# A nanobody on the strands of a TusA family sulfurtransferase

How does a binder hold a surface where greasy side chains lie among acidic ones? Covering the greasy groups sheds ordered water, but covering a carboxylate is costly unless the binder supplies a polar partner. This mixture lines the β-strands of our target, a TusA family sulfurtransferase from Piscirickettsiaceae.

Target sequence: MPSIKEHNPKEIIDATGLKCPMPVIKLQQAVRKLAEGEIVSIIFTDPGAEKDIKMWSKINRHHVIESLEEQTQALTSYQIFIKVKSTS

Starting nanobody: QVQLVESGGGLVQAGGSLRLSCAASGFTEYILYMHWYRQAPGKEREWVAAILWAVGTTHYADSVKGRFTISRDNAKNTVYLQMNSLKPEDTAVYYCNVRAYSSGGKRYDYWGQGTQVTVSA

Co-folded model of the target and the binder:
């Protein structure tokens, strides 16, 4: 199994503390600067943003390659890795 | 293998300060957070602080906010806990914890051996 570290994203977006729709807006802005096949990652804490990000990725034909969730006693954090304009 | 080694514990009077270190080695998995936990005699282990490894965002338990600061040095693979204004209630064994992830989101938990912090009245 390839490790998550091997993805080597071009950018990791800190969207923690932001509420919908701000995490997906930041993702859109970052992806404009990326070429096909490049990887971006976003970290966020609003559970509603997970659905937005996955739907946005599907509509724009990006590929969600990893989706991580970690619950601390203070909050739940999510990280999603996305490959730009990838069919697989 | 990830290996976590804590240091910097000791005996200090109330109101004093200590700085804990956790040196990590052998990383093969992806780290989202590095954590500090503590366990006092006869009590459950409790979460103290966390830092998002990639971006540096920090979170704290209410009992330590304003007194403790978590920080990191990515070049040294080390996380720190600066503990100020220590109280006898802070007496505990302090543990470094990492939840690391492999492909498909499989989680692995790693713990250090702990370092003793004793705060005298």

Residues are numbered sequentially along each chain, without an antibody numbering scheme. All structures and changes in binding described here come from computation, not experiment. Each round makes one or more swaps in the nanobody and is compared with the baseline, the best design up to that point.

## Around the target's N-terminus and E70

What does T28S do in CDR1? It is predicted to destabilize the complex severely. Binder T28 only grazes target S3 and K5, yet with serine no reliable binding pose emerges. Such faint contacts do not explain the cost of losing a methyl group.

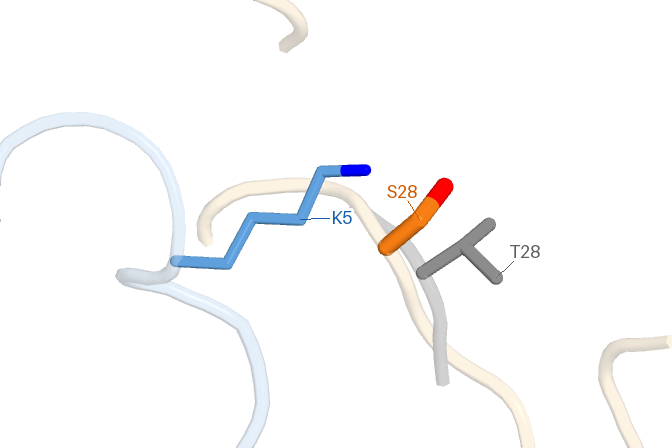
T28S near target K5, with the old side chain in gray, the new one in orange and target residues in blue. Only one of the repeated predictions is pictured each time, with dashes for its possible hydrogen bonds; the description keeps to bonds found in a majority of the models.

How do E29F, T57S and R99K fare together? The trio is predicted to destabilize the complex. Binder position 29 skims target K5 either way, while S57 gives up threonine's hydrogen bond to target D14. K99 still lies against target E70 but lacks arginine's salt bridge to it and hydrogen bond to the target Q71 backbone. Binder Y30 also trades target Q79 for H7, and binder L32 meets target E69. The lost polar bonds may matter, but no one swap can be blamed.

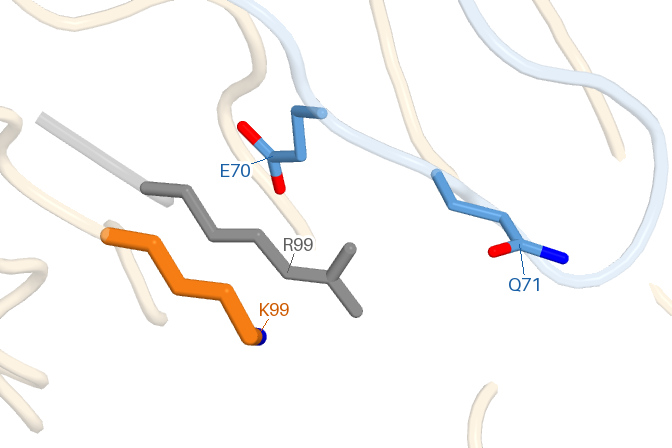
R99K beside target E70 and Q71.

What follows from Y101N in CDR3? Strong destabilization of the complex is predicted. Binder Y101 rests on target L68 and E70 and hydrogen-bonds to E70, whereas the variant has no dependable pose. Asparagine can form hydrogen bonds, but probably lacks the reach and surface to do both jobs.

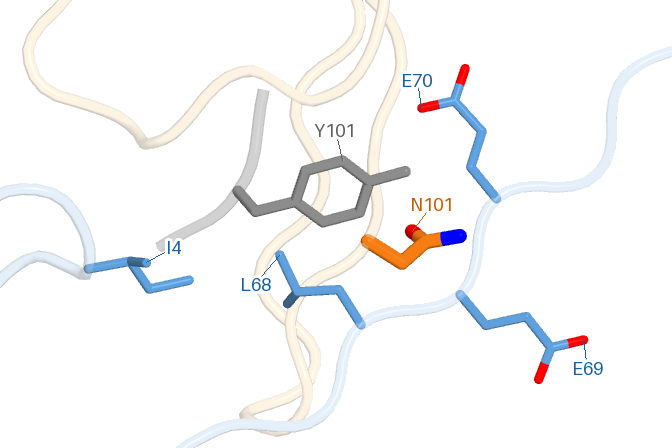
Y101N laid onto the baseline pose, with target I4, L68, E69 and E70.

And E29Y? This swap is predicted to destabilize the complex greatly. Binder E29 merely brushes target K5, and tyrosine leaves the pose unresolved. Lost charge attraction is an incomplete explanation, since the earlier variant containing F29 lacked that charge too and still found a pose.

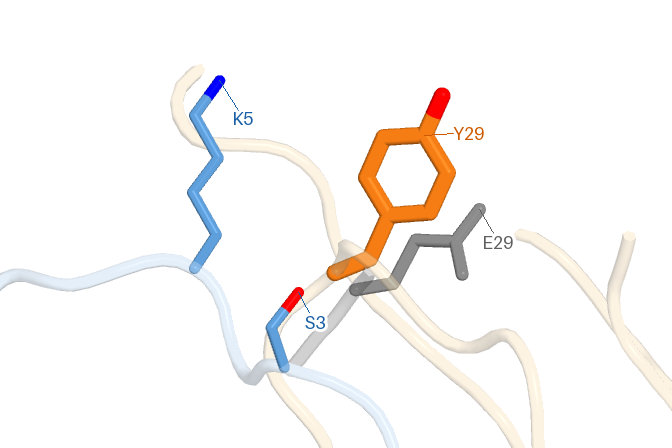
E29Y near target S3 and K5.

## The CDR2 flank and neighbouring loops

What happens with H59M? The prediction is a sharply destabilized complex. Binder H59 leans on target L75, and the methionine variant cannot be placed with confidence. Methionine is a reasonable partner for leucine in general, so histidine's flat shape or polarity may be what counts here.

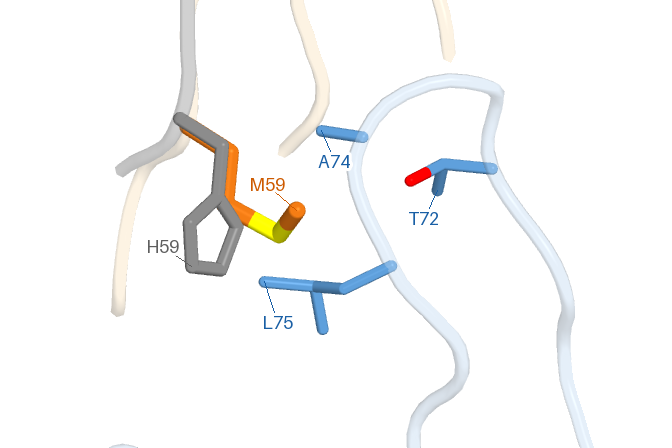
H59M with target T72, A74 and L75.

What is the effect of Y33R, G56N and T57S? Together they are predicted to destabilize the complex heavily. In the baseline, binder Y33 covers target E70, T72 and S77 and hydrogen-bonds to S77, T57 bonds to target D14, and G56 has no lasting contact. The variant yields no credible pose. Arginine might complement E70 in charge, but cannot copy a ring's fit; its share of the loss is unknown.

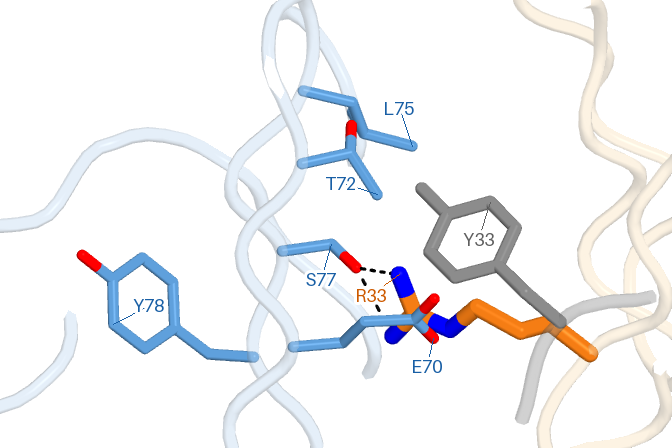
Y33R among target E70, T72, L75, S77 and Y78.

How does S102D affect binding? It is predicted to destabilize the complex. Binder S102 lightly touches target M1, I4 and E66, while aspartate keeps only the touch on I4. Elsewhere, binder V55 comes away from target I43. Repulsion between the new carboxylate and target E66 is a plausible cause.

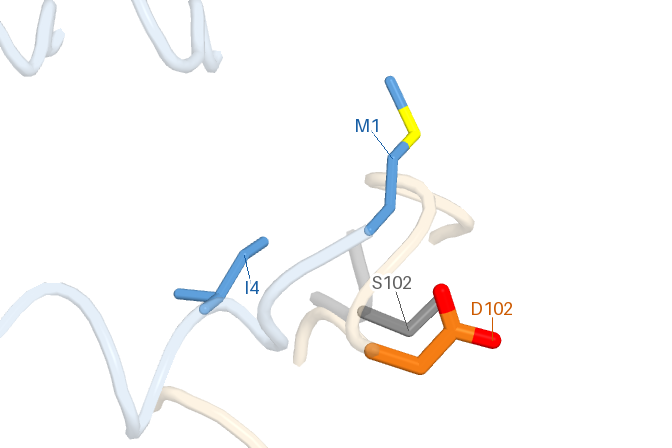
S102D near target M1 and I4.

What comes of F27Q, Y101W and S103P? A large destabilization of the complex is predicted, with no trustworthy pose. Binder F27 and S103 have only glancing contacts, chiefly near the target's N-terminus, while Y101 engages target L68 and E70. Tryptophan lacks tyrosine's hydroxyl, proline restricts the loop, and glutamine replaces a ring that may support CDR1. Any of these could contribute.

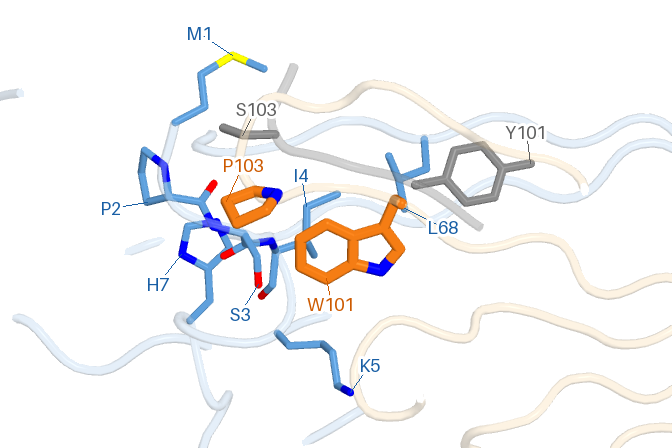
Y101W and S103P laid onto the baseline pose, with target M1, P2, S3, I4 and L68.

## The strands around target L68, E70 and Q79

What does Y30F change? It is predicted to destabilize the complex markedly. Binder Y30 nestles against target I4, L68, Q79 and F81 and hydrogen-bonds to Q79. Phenylalanine keeps the ring but gives no reliable pose. The hydroxyl is the only difference, which suggests that this mostly greasy patch also needs a polar partner.

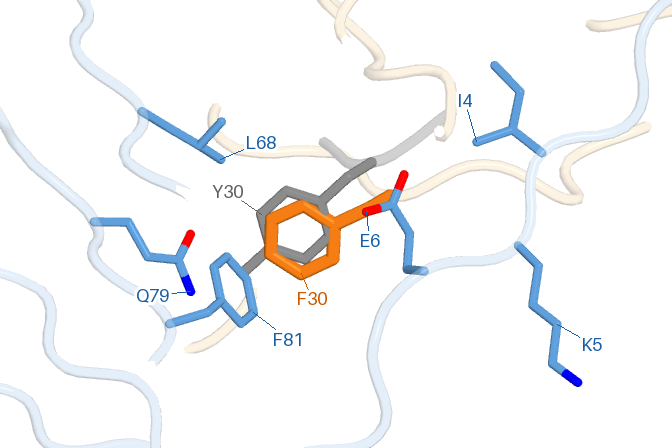
Y30F with target I4, L68, Q79 and F81.

And Y30N combined with Y33K and A54G? The complex is predicted to be severely destabilized, and the pose is left undetermined. These swaps remove the binder rings that lie on target L68 and E70, along with the methyl group that meets target I12. So much lost contact surface could account for the result, though the individual costs cannot be separated.

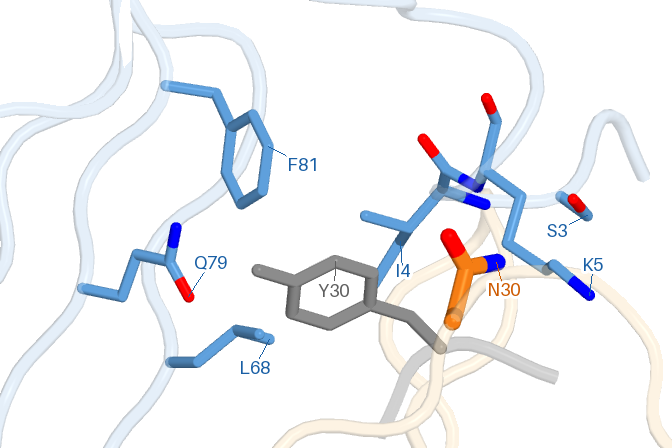
Y30N laid onto the baseline pose, with target I4, L68, Q79 and F81.

What does R99K do on its own? It is predicted to destabilize the complex drastically, leaving no convincing pose. Binder R99 forms a salt bridge with target E70 while bonding to the target Q71 backbone. Lysine keeps the charge, but its single amine probably cannot serve both partners as a broad guanidinium does. The contacts do not explain why the earlier trio containing R99K suffered less.

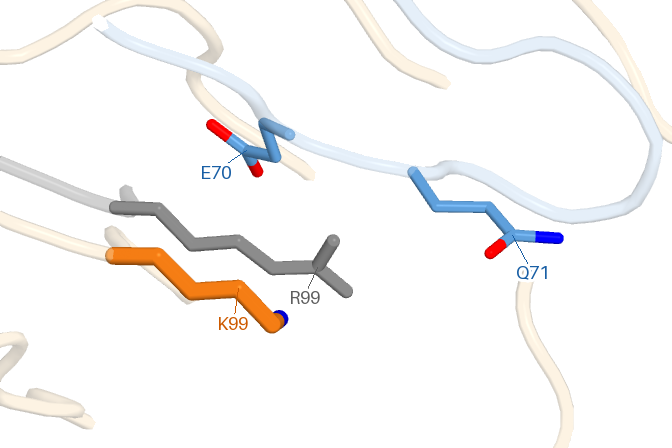
R99K next to target E70 and Q71.

What about L32F? This swap is predicted to stabilize the complex. Binder L32 rests only on target Q79, whereas phenylalanine spreads over L68, E69, E70, S77, Y78 and Q79. Binder Y101 also gains a hydrogen bond to the target E69 backbone. The flat ring appears to fill space across the strands that leucine leaves open. L32F enters the baseline.

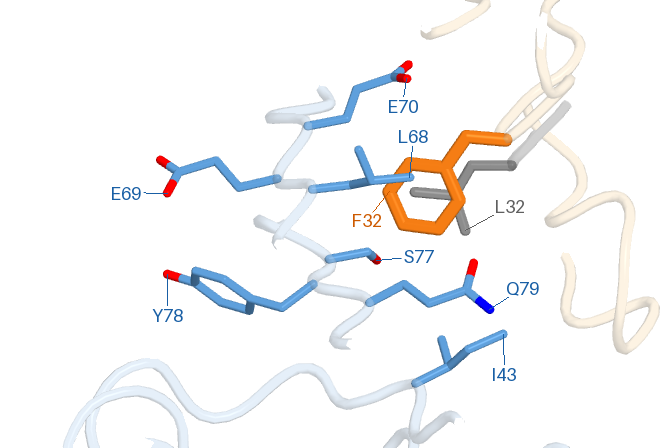
L32F with target L68, E69, E70, S77, Y78 and Q79.

How do R99Y, Y101R and S103K fare? They are predicted to destabilize the complex. Y99 hydrogen-bonds to target E70 and reaches T72, while R101 takes over the E70 salt bridge and bonds to target Q79 in place of the E69 backbone. K103 only skims target E6. The pose shifts, giving binder F32, Y33 and Y37 new contacts, but binder Y30 loses target L68 and its Q79 bond, and binder F27 loses its backbone bond to target K5. Keeping a salt bridge seems insufficient when CDR1 is displaced.

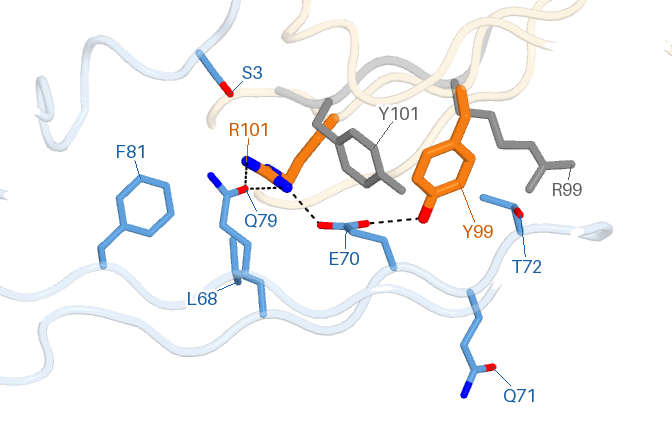
Y101R and R99Y, with the old binder laid onto the new pose, beside target L68, E70, T72 and Q79.

## The target I43 patch and the CDR3 tip

What does L52I do in CDR2? Stabilization of the complex is predicted. Both side chains sit against target I43, but with isoleucine in place, binder F32 reaches I43 as well. Moving the side chain's branch point may let this hydrophobic cluster fit more closely. L52I joins L32F in the baseline.

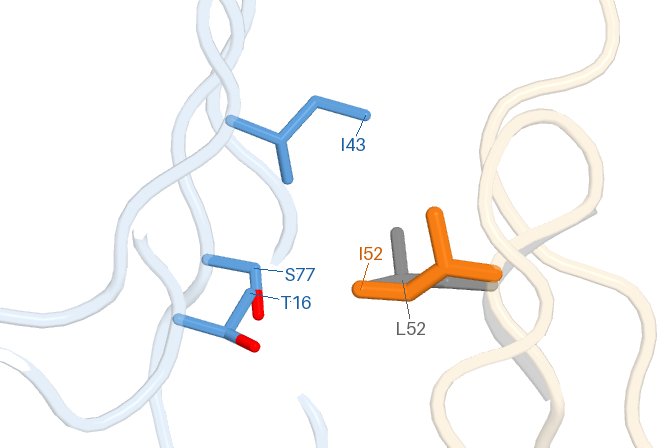
L52I near target T16, I43 and S77.

What follows from F32I, A54Y and S102K? The set is predicted to destabilize the complex strongly, and no dependable pose remains. Isoleucine removes the binder ring spanning target I43, L68 and Q79, and tyrosine adds bulk where binder A54 meets target I12. Binder S102 has only faint contacts to lose. Reduced coverage and crowding are both plausible, but neither is tested alone.

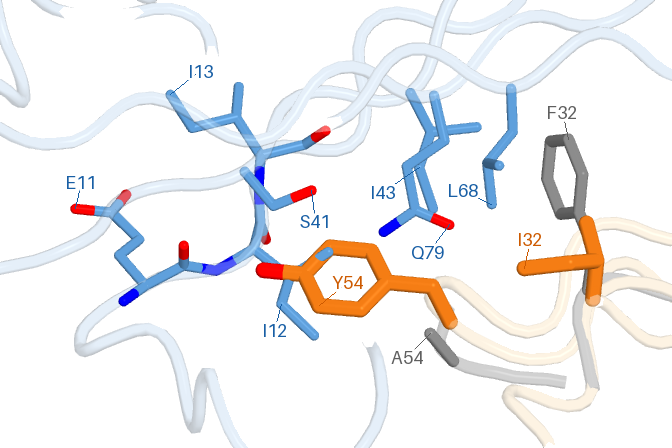
F32I and A54Y laid onto the baseline pose, with target I12, I43, L68 and Q79.

How does G104A affect the complex? It is predicted to destabilize it greatly. The backbone of binder G104 hydrogen-bonds to target E66, while alanine makes only fleeting contact there. Glycine can adopt backbone angles that alanine disfavors, and the loop may need them to present this bond.

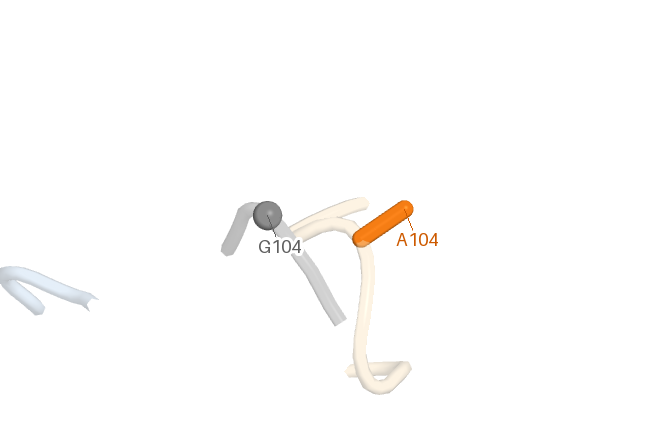
G104A, with the old binder laid onto the new pose and no target residue close enough to be drawn.

What comes of A54S, V55I and S102K? Together they are predicted to stabilize the complex. S54 only grazes target I12 and I43, where alanine rested on I12. I55 retains valine's contacts with target D14 and I43, and K102, like serine, just brushes target I4 and E66. A fuller side chain at 55 or a positive charge near E66 could help, but the contacts show no clear cause and no swap is isolated. All three are carried forward.

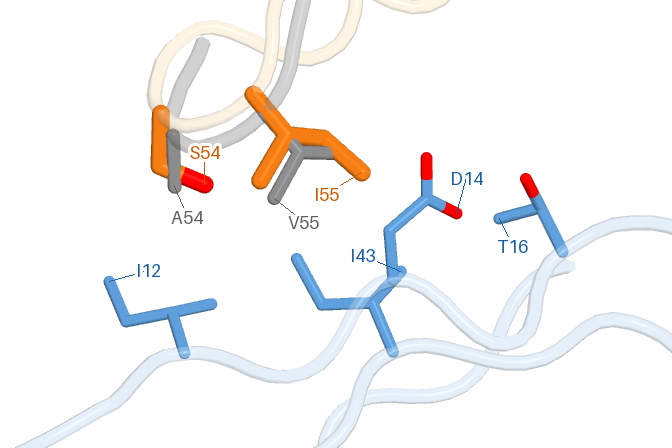
V55I and A54S with target I12, D14, T16 and I43.

## What this target wants from a binder

The best design carries L32F, L52I, A54S, V55I and S102K. It is predicted to form a far more stable complex than the starting nanobody, with moderate confidence in the modelled interface.

Its sequence: QVQLVESGGGLVQAGGSLRLSCAASGFTEYIFYMHWYRQAPGKEREWVAAIIWSIGTTHYADSVKGRFTISRDNAKNTVYLQMNSLKPEDTAVYYCNVRAYKSGGKRYDYWGQGTQVTVSA

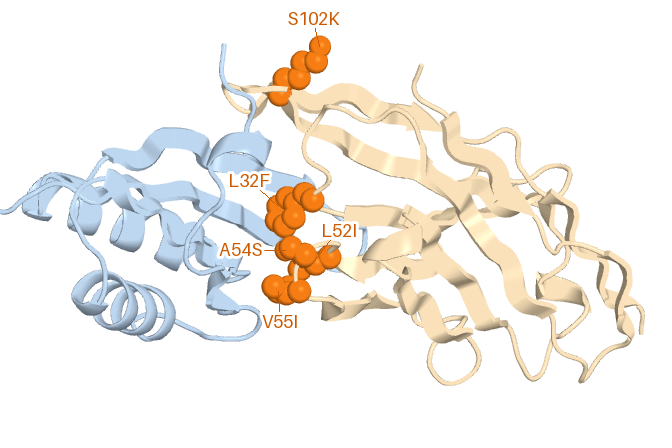
The whole final complex, with the target in pale blue, the binder in pale orange and side chains that differ from the start as orange spheres.

The predictions favor aromatic rings across the target's strands: binder F32 for broad coverage, Y30 on target L68 and F81 with a bond to Q79, and Y101 on target L68 with bonds to E70 and the E69 backbone. Binder Y33 covers target E70, T72 and S77, though it is never changed alone. Target E70 is best served by arginine at binder position 99, with binder H35 adding a hydrogen bond.

Toward the edges, the predictions favor isoleucine at binder position 52 against target I43, histidine at 59 against target L75, and glycine at 104 for the backbone bond to target E66. Binder S54, I55 and K102 are supported only as a set.

They disfavor removing the hydroxyl of binder Y30, shrinking Y101, replacing R99 with lysine or putting an acid at 102. Even light contact is no guarantee that a position is free to vary, since T28S and E29Y each bring a large predicted loss of stability.